The starting design is a nanobody set against prephenate dehydratase from Blastocatellia. Its CDR1 and CDR2 cover two neighbouring stretches of the target, while CDR3 runs along a loop and touches a helix.

The target sequence, which may be one domain of the enzyme: MIPRVAIQGIKGSYSEEAAAGFFESEFSLVECSDFDSAFSAITSGDADRLVVPVRNQIVGEISIVTQLIRKFGLKKMSEIVLTIDHVLAAAVGMEFANVRYVSSHVEALRQCSDFFSQFPQIAQITGKDTASCMRAAVRSRRDGRAAIGSRRAAEIYGAEVLCENISNAKENHTTFHLLSSNTN

The starting nanobody: QVQLVESGGGLVQAGGSLRLSCAASGFTVSSYMMWWYRQAPGKEREWVAAISSRTGRTWYADSVKGRFTISRDNAKNTVYLQMNSLKPEDTAVYYCNVFAFSESGRGGPYWGQGTQVTVSA

Predicted starting complex, target first:
């Protein structure tokens, strides 16, 4: 049986990267738009496992997640720590000199703010999440568009990495839990 | 501690060439995007050239395309700017730049002290 693994996010998110780190064999991704939906998937039986971030070195406890874990009494099966390494990426052939817009989740933009302060000509645009912004930047091939996300997201969506090591802090770790319902 | 030391500047006739060097310490040049900037008297500092981290892809400002070449030597931990067909308008202090992590792990820009390039008519 291929396990169905719920996350908040889409393919190419850090949560999906964490899920890939827990499973050596094939798994089926259940992409949820928010944490409430992700927890509903595991509690309803639409998913077999749930992978969620519980704390981040910069932000601290992700309290909505830890509250939901306690509310539903979910069982921790394992944990993994991912290093959050943001890259600037764009469609293949985009030149850094021509980047006019950078999009990402508000937190990812904030975590790279010192780098982008050197480039005031680049407008920062808040998007839904890092993976969807990466996908959009590649698909549109609009002049001057780039995104912030993981190297994994760039690989999945066929983006070219323009810059790496652009975060305000070198160490940015997020702890993810692999969770099951009490029925296992 | 991150340090950048530029060298190779000087006085040159229009049409001439110079090669600038940026010796780096405290980080590995292949791990970071590296930049050359210049600043002419009374003007804002402007971007000139960049080289990507691991792939070594290069980018140039329109004013220098075809005349300047950025490169690096990973064994010497050094970045170069080869400047050909120099024009009086290229006269400026040239700076090497990186956004890199300090020993404390905080990211920030680092600049060298600059090297003067003067191009006479």
């Amino acid at each position: 049986m291929i396990p169905r693994v719920a996350i908040q996010g889409i393919k190419g998110s850090y949560s999906e990267e964490a899920a890939a780190g827990f499973f050596e064999s094939e798994f089926s991704l259940v992409e949820c738009s928010d944490f409430d939906s992700a927890f509903s998937a595991i509690t309803s039986g639409d998913a077999d496992r749930l992978v969620v971030p519980v704390r981040n070195q910069i932000v601290g406890e992700i309290s909505i997640v830890t509250q939901l874990i306690r509310k539903f009494g979910l069982k921790k099966m394992s944990e993994i720590v991912l290093t959050i390494d943001h890259v600037l990426a764009a469609a293949v052939g985009m030149e850094f000199a021509n980047v006019r817009y950078v999009s990402s989740h508000v937190e990812a933009l904030r975590q790279c703010s010192d780098f982008f302060s050197q480039f005031p000509q680049i407008a920062q645009i808040t998007g839904k999440d890092t993976a969807s912004c990466m996908r959009a930047a590649v698909r549109s091939r609009r002049d001057g568009r780039a995104a912030i996300g993981s190297r994994r997201a760039a690989e999945i969506y066929g983006a070219e990495v323009l810059c790496e090591n652009i975060s305000n802090a070198k160490e940015n770790h997020t702890t993810f839990h692999l969770l099951s319902s009490n029925t296992n | 501690q991150v340090q950048l030391v530029e060298s190779g500047g000087g006085l040159v006739q229009a049409g001439g060439s110079l090669r600038l060097s940026c010796a780096a310490s405290g980080f590995t040049v292949s791990s970071y995007m590296m930049w050359w900037y210049r600043q002419a008297p009374g003007k804002e500092r402007e971007w000139v050239a960049a080289i990507s981290s691991r792939t070594g892809r290069t980018w140039y400002a329109d004013s220098v395309k075809g005349r300047f070449t950025i490169s690096r030597d990973n064994a010497k931990n050094t970045v170069y700017l080869q400047m050909n067909s120099l024009k009086p308008e290229d006269t400026a202090v040239y700076y090497c730049n990186v956004f890199a992590f300090s020993e404390s792990g905080r990211g920030g820009p680092y600049w060298g002290q600059g090297t003067q390039v003067t191009v006479s008519a």

Residues are numbered sequentially along each chain, not by an antibody scheme. All structures here, and all verdicts on binding, are computed rather than measured.

The nanobody's M33, W35 and W59 gather around target F96, and its R57 forms a salt bridge with target E160. In CDR3, F99 rests on target D114, F115 and I166, while F101, G105 and G107 follow the target loop from N165 to K170. This design is the current lead, and every mutation below is made in the nanobody.

The first step combines R57H and G105T. The variant is predicted to bind far less avidly than the current lead. No reliable pose emerges. Histidine is shorter than arginine and mostly uncharged, a poor partner for target E160, and threonine may restrict a backbone that hydrogen-bonds to target K170. Either could be responsible, and neither is kept.

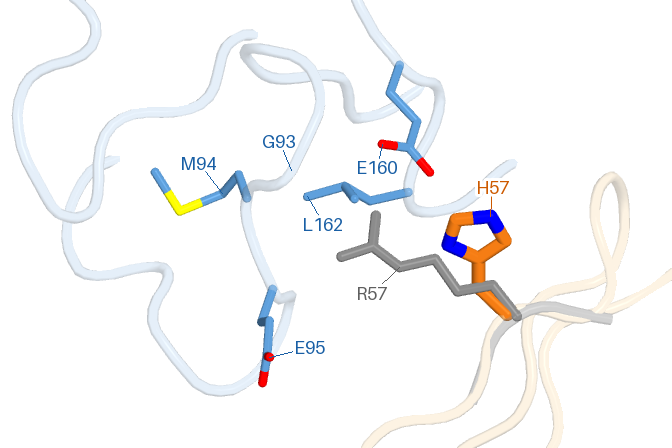
R57H, overlaid on the earlier pose near target M94, E160 and L162, with the old side chain gray, the new one orange and target residues blue. Throughout, dashed lines are the polar contacts of just the one model drawn; a bond that most other predictions lack is treated as absent in the text.

Next come R54S, W59Q and F101Y. This variant is expected to show stronger binding than the current lead. Serine removes a positive charge that lay close to target R151. Q59 keeps the tryptophan's contact with target E95 and F96 and adds hydrogen bonding to the backbone of F96 and A97. Y101 packs as phenylalanine did, and also hydrogen-bonds to the backbone of target S167. Each change plausibly helps, though their shares cannot be separated. All three are carried forward.

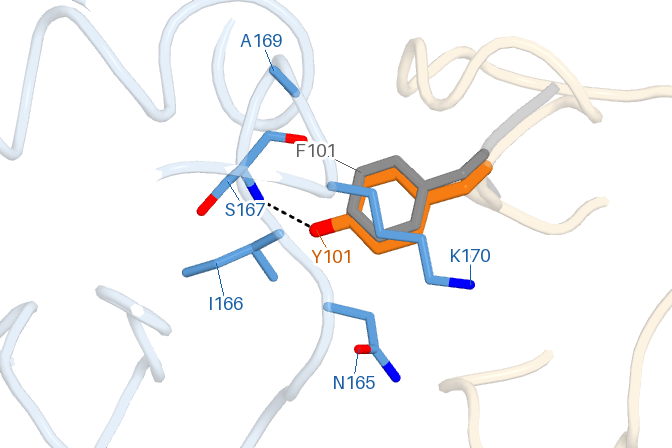
F101Y beside target N165, S167, A169 and K170.

The following step makes R57Q, F99Y and G107A. According to the prediction, the variant binds much worse than the current lead, and it cannot be placed with confidence. Glutamine has no charge to offer target E160, tyrosine brings a hydroxyl toward target F115 and I166, and alanine may strain the backbone bond to target N168. The culprit is unclear, and all are discarded.

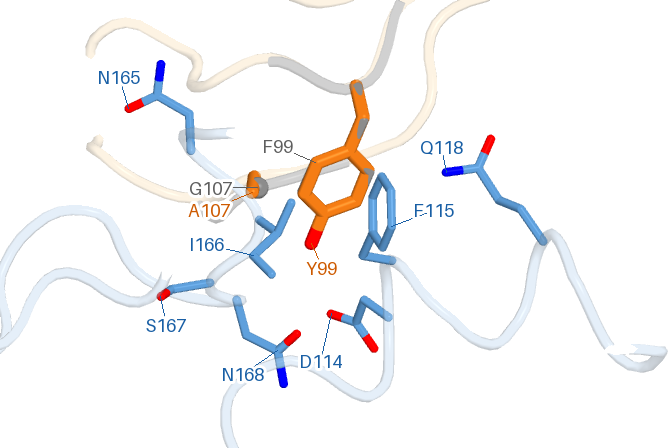
F99Y and G107A near target D114, F115, I166 and N168.

With R57K and Q59L, predicted affinity falls below that of the current lead. Lysine preserves the salt bridge to target E160 but lacks the hydrogen bond that arginine makes here to the backbone of target M94. Leucine still touches target F96, but its side chain cannot hydrogen-bond. These lost polar contacts may outweigh new packing by the nanobody's W47. The lead stands.

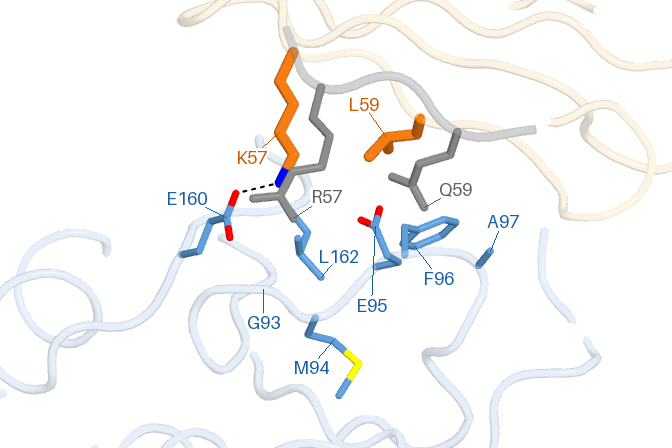
Q59L and R57K among target M94, F96, A97 and E160.

Once S31K and Y101R are made, the modelled interaction is severely undermined relative to the current lead. No dependable pose remains. S31 held target N165 through a backbone bond, and Y101 lay against target A169 and K170. Arginine removes that ring and could put like charges together, although the lysine may also contribute. Both are dropped.

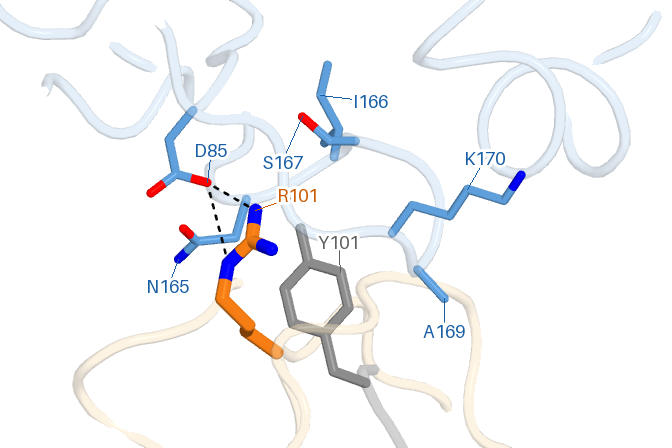
Y101R near target D85, N165, S167 and K170.

The W35D variant is predicted to bind far less avidly than the current lead. Tryptophan packs on target F119, whereas the aspartate variant finds no convincing pose. A small charged group is presumably ill suited to this aromatic patch, where it would give up water without gaining a partner. W35 stays.

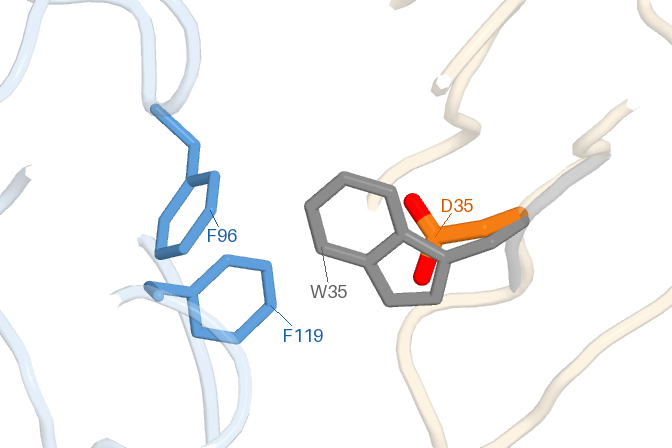
W35D, overlaid on the earlier pose beside target F96 and F119.

G105K is expected to give weaker binding than the current lead. The backbone bond to target K170 survives, and lysine even gains a salt bridge with target E171. Elsewhere, however, packing rearranges: F99 loses target I166, Y101 loses target N165, and Q59 loses target E95. The new charge pair apparently fails to pay for these shifts, and glycine is retained.

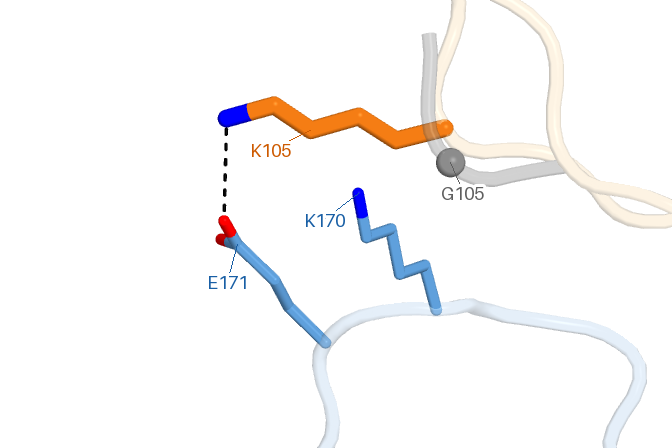
G105K beside target K170 and E171.

According to the prediction, S52D binds about as well as the current lead. Serine only grazes target V161 and L162, so little is given up. Aspartate sits near the like charge of target E164, but any repulsion seems small or offset by added packing from the nanobody's W47. The mutation is not adopted.

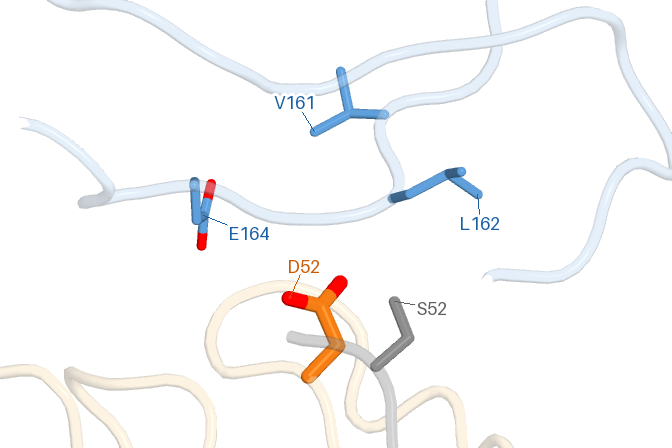
S52D near target V161, L162 and E164.

Pairing S53Y with R57S sends predicted affinity far below that of the current lead. Tyrosine packs on and hydrogen-bonds to target E164, which serine only brushes in the lead. S57, however, is too short to replace arginine's links to target E160 and M94. That loss is the likelier cause, and the pair is set aside.

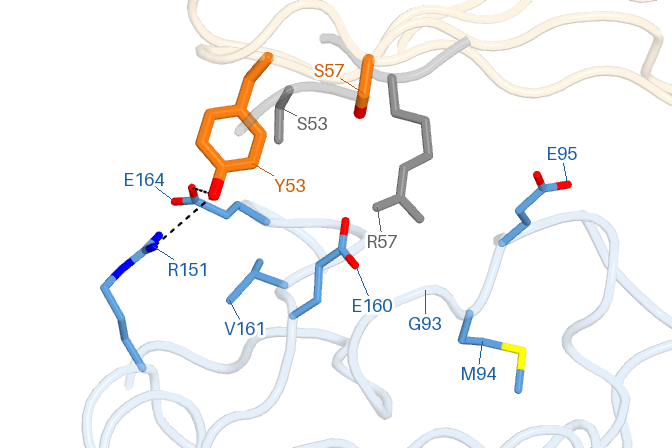
S53Y and R57S near target M94, E160 and E164.

Once Y32D is made, the modelled interaction is preserved at about the level of the current lead. The ring's packing on target N165 disappears, but neighbours appear to compensate. V29 now packs on N165, S30 takes over the backbone bond from S31, and Y101 hydrogen-bonds to the N165 backbone. With no net gain, the lead keeps Y32.

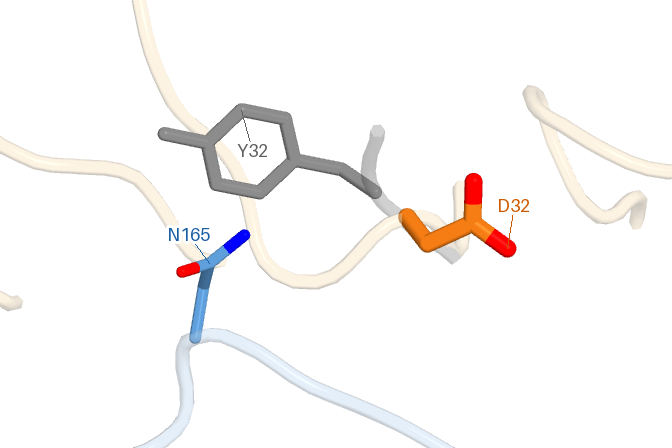
Y32D beside target N165.

The M33F and Q59W variant is predicted to bind less avidly than the current lead. Phenylalanine keeps methionine's contacts with target F96 and C163 and reaches L162 as well. The restored tryptophan touches only target E95, losing glutamine's bonds to the target backbone. Extra bulk seems a poor exchange for those bonds, though neither mutation is tested alone. Neither is kept.

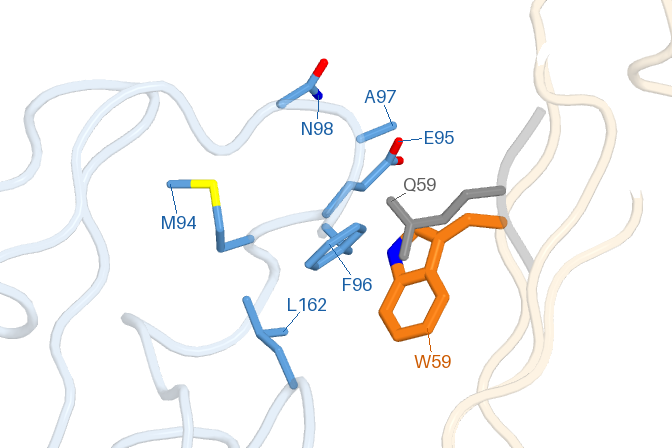
Q59W beside target E95, F96 and A97.

Y101H is expected to show stronger binding than the current lead. Histidine retains the packing on target N165 and K170 and the hydrogen bond to the backbone of target S167, while giving up contact with A169. A smaller polar ring can evidently serve here, but the contacts do not explain the gain. This variant becomes the current lead.

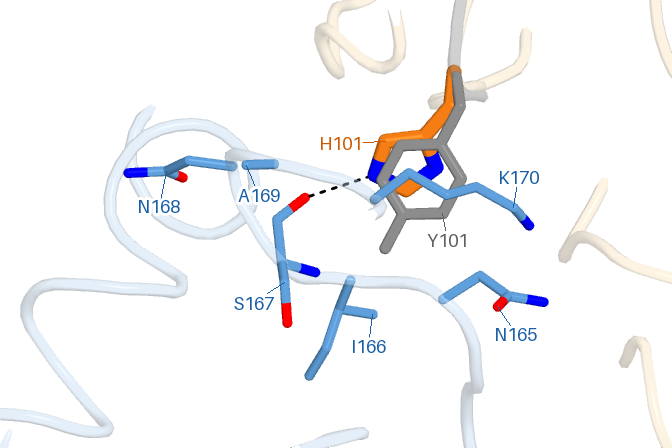
Y101H against target N165, S167, A169 and K170.

According to the prediction, W35Y with P109G binds much worse than the current lead. Tryptophan now spans target F96, F115 and F119, whereas tyrosine reaches only F96. Glycine all but loses proline's contact with target Q118 and may loosen CDR3. Both mutations thin the packing on this face, and both are rejected.

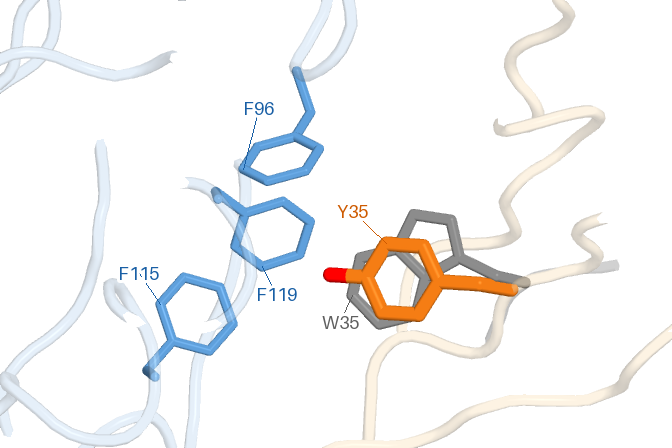
W35Y among target F96, F115 and F119.

The next step, N97F with E103S, raises predicted affinity above that of the current lead. Asparagine scarcely reached target Q118, and the larger phenylalanine packs against it. Position 103 makes no lasting contact as either glutamate or serine. The new packing is the more visible explanation, but an indirect effect of removing the charge cannot be excluded. Both mutations enter the lead.

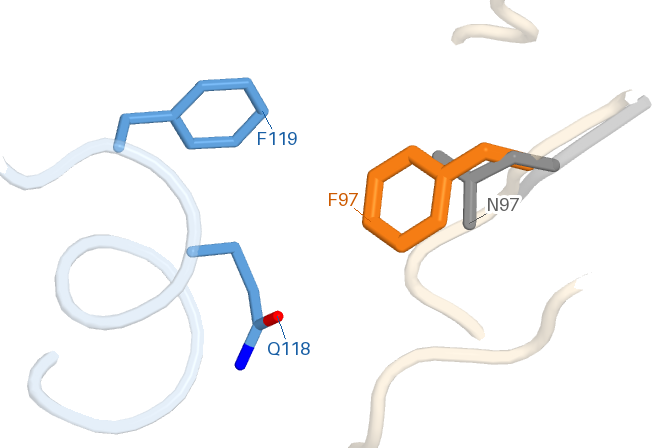
N97F beside target Q118 and F119.

Once Y32N, R57S and Q59Y are made, the modelled interaction is greatly weakened compared with the current lead. Asparagine hardly reaches target N165, serine abandons the salt bridge to target E160, and tyrosine touches target E95 without glutamine's bonds to the backbone. The losses probably add up, and none of the mutations is kept.

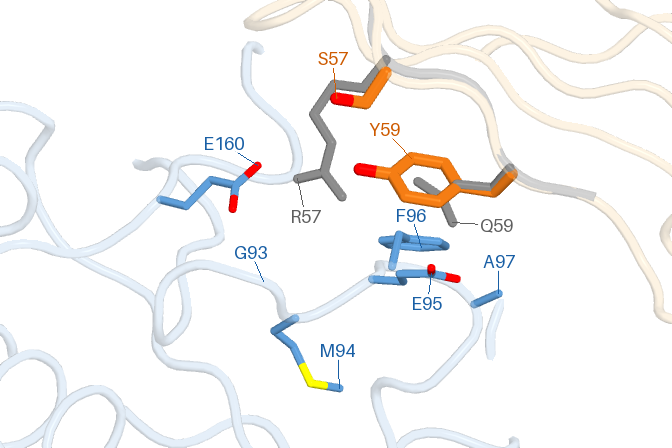
Q59Y and R57S near target E95, F96, A97 and E160.

The reversion H101Y is predicted to bind about as well as the current lead. Both rings pack on target N165 and K170 and hydrogen-bond to the backbone of S167, against which tyrosine also packs. Histidine's earlier advantage may therefore be modest or depend on the surrounding sequence. H101 remains.

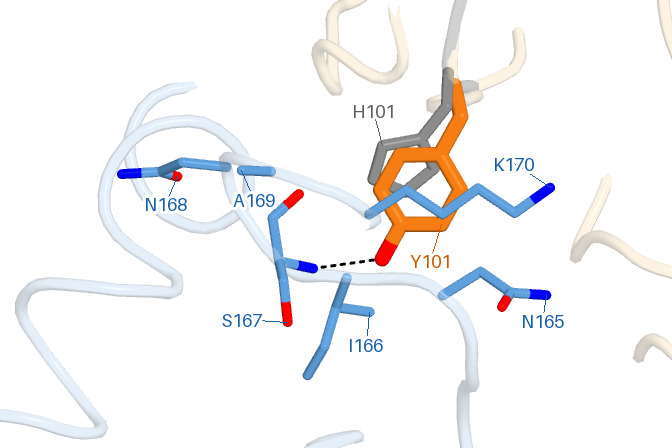
H101Y against target N165, S167 and K170.

Y32S is expected to show weaker binding than the current lead. Serine loses the packing on target N165 and makes no stable contact of its own. Aspartate was tolerated here in an earlier lead, but the neighbouring residues then took up the contact, and no such compensation appears with serine. Tyrosine is retained.

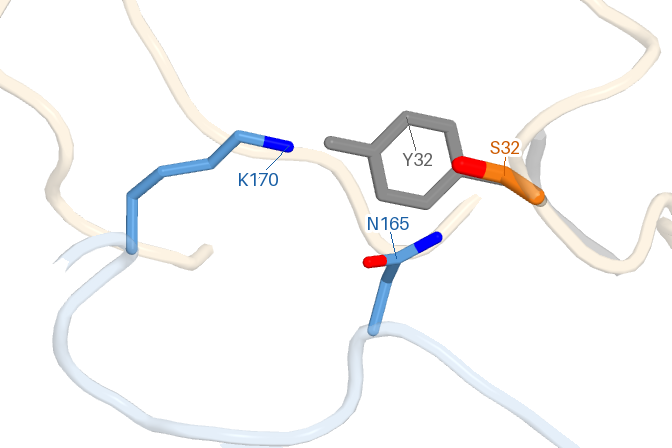
Y32S near target N165 and K170.

According to the prediction, Y32Q with M33I binds far worse than the current lead. Glutamine only skims target E164 and N165, and the shorter, branched isoleucine keeps target C163 but loses F96. New contacts from S53 and R57 apparently cannot make up for this lost packing. Both mutations are discarded.

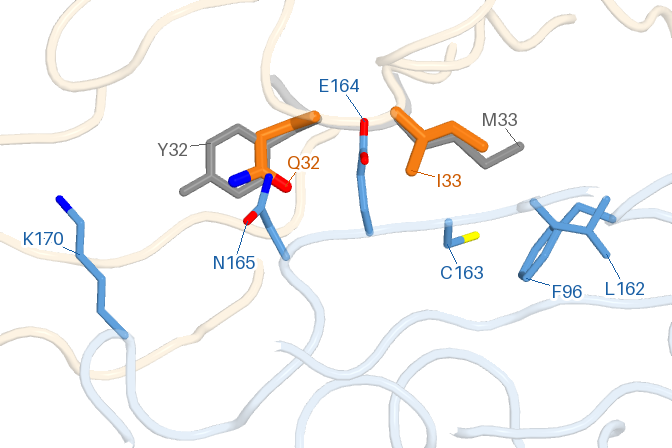
M33I and Y32Q near target F96, C163, E164 and N165.

The best design overall is thus the lead reached with N97F and E103S. It differs from the start by R54S, W59Q, N97F, F101H and E103S, has a confidently modelled interface, and is predicted to bind far better.

Its sequence: QVQLVESGGGLVQAGGSLRLSCAASGFTVSSYMMWWYRQAPGKEREWVAAISSSTGRTQYADSVKGRFTISRDNAKNTVYLQMNSLKPEDTAVYYCFVFAHSSSGRGGPYWGQGTQVTVSA

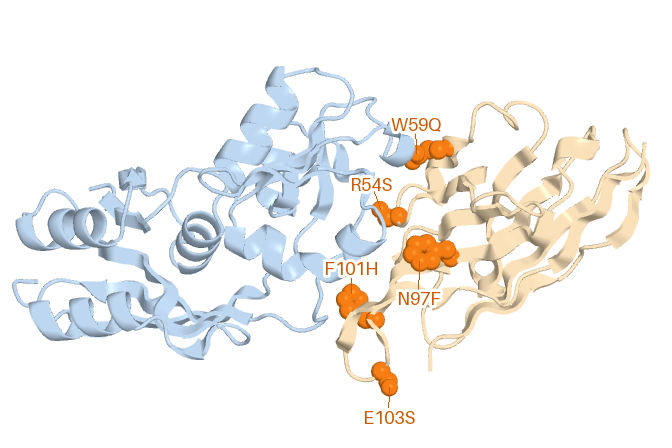
The whole final complex, with the target pale blue, the nanobody pale orange and the side chains that differ from the start as orange spheres.

For this target, the predictions favor broad hydrophobic packing bordered by well-placed polar groups. Nanobody W35 covers target F96, F115 and F119, supported by M33 and F99, while F97 and P109 meet target Q118. Arginine at 57 pairs with target E160, and glutamine at 59 bonds to the backbone of target F96 and A97. Every replacement of R57 or Q59 fares worse, though always alongside other mutations. Along the target's N165 to K170 loop, the favored arrangement is a hydrogen-bonding ring at 101, histidine or tyrosine, with glycines at 105 and 107. Tyrosine at 32 packs on target N165 and seems dispensable only when neighbours take over.

The predictions argue against a charged or smaller residue at 35, a side chain at 57 that cannot pair with target E160 and, more tentatively, a positive charge at 54 beside target R151. They also warn against judging a mutation by one new contact, since even an added salt bridge can come with lost packing elsewhere.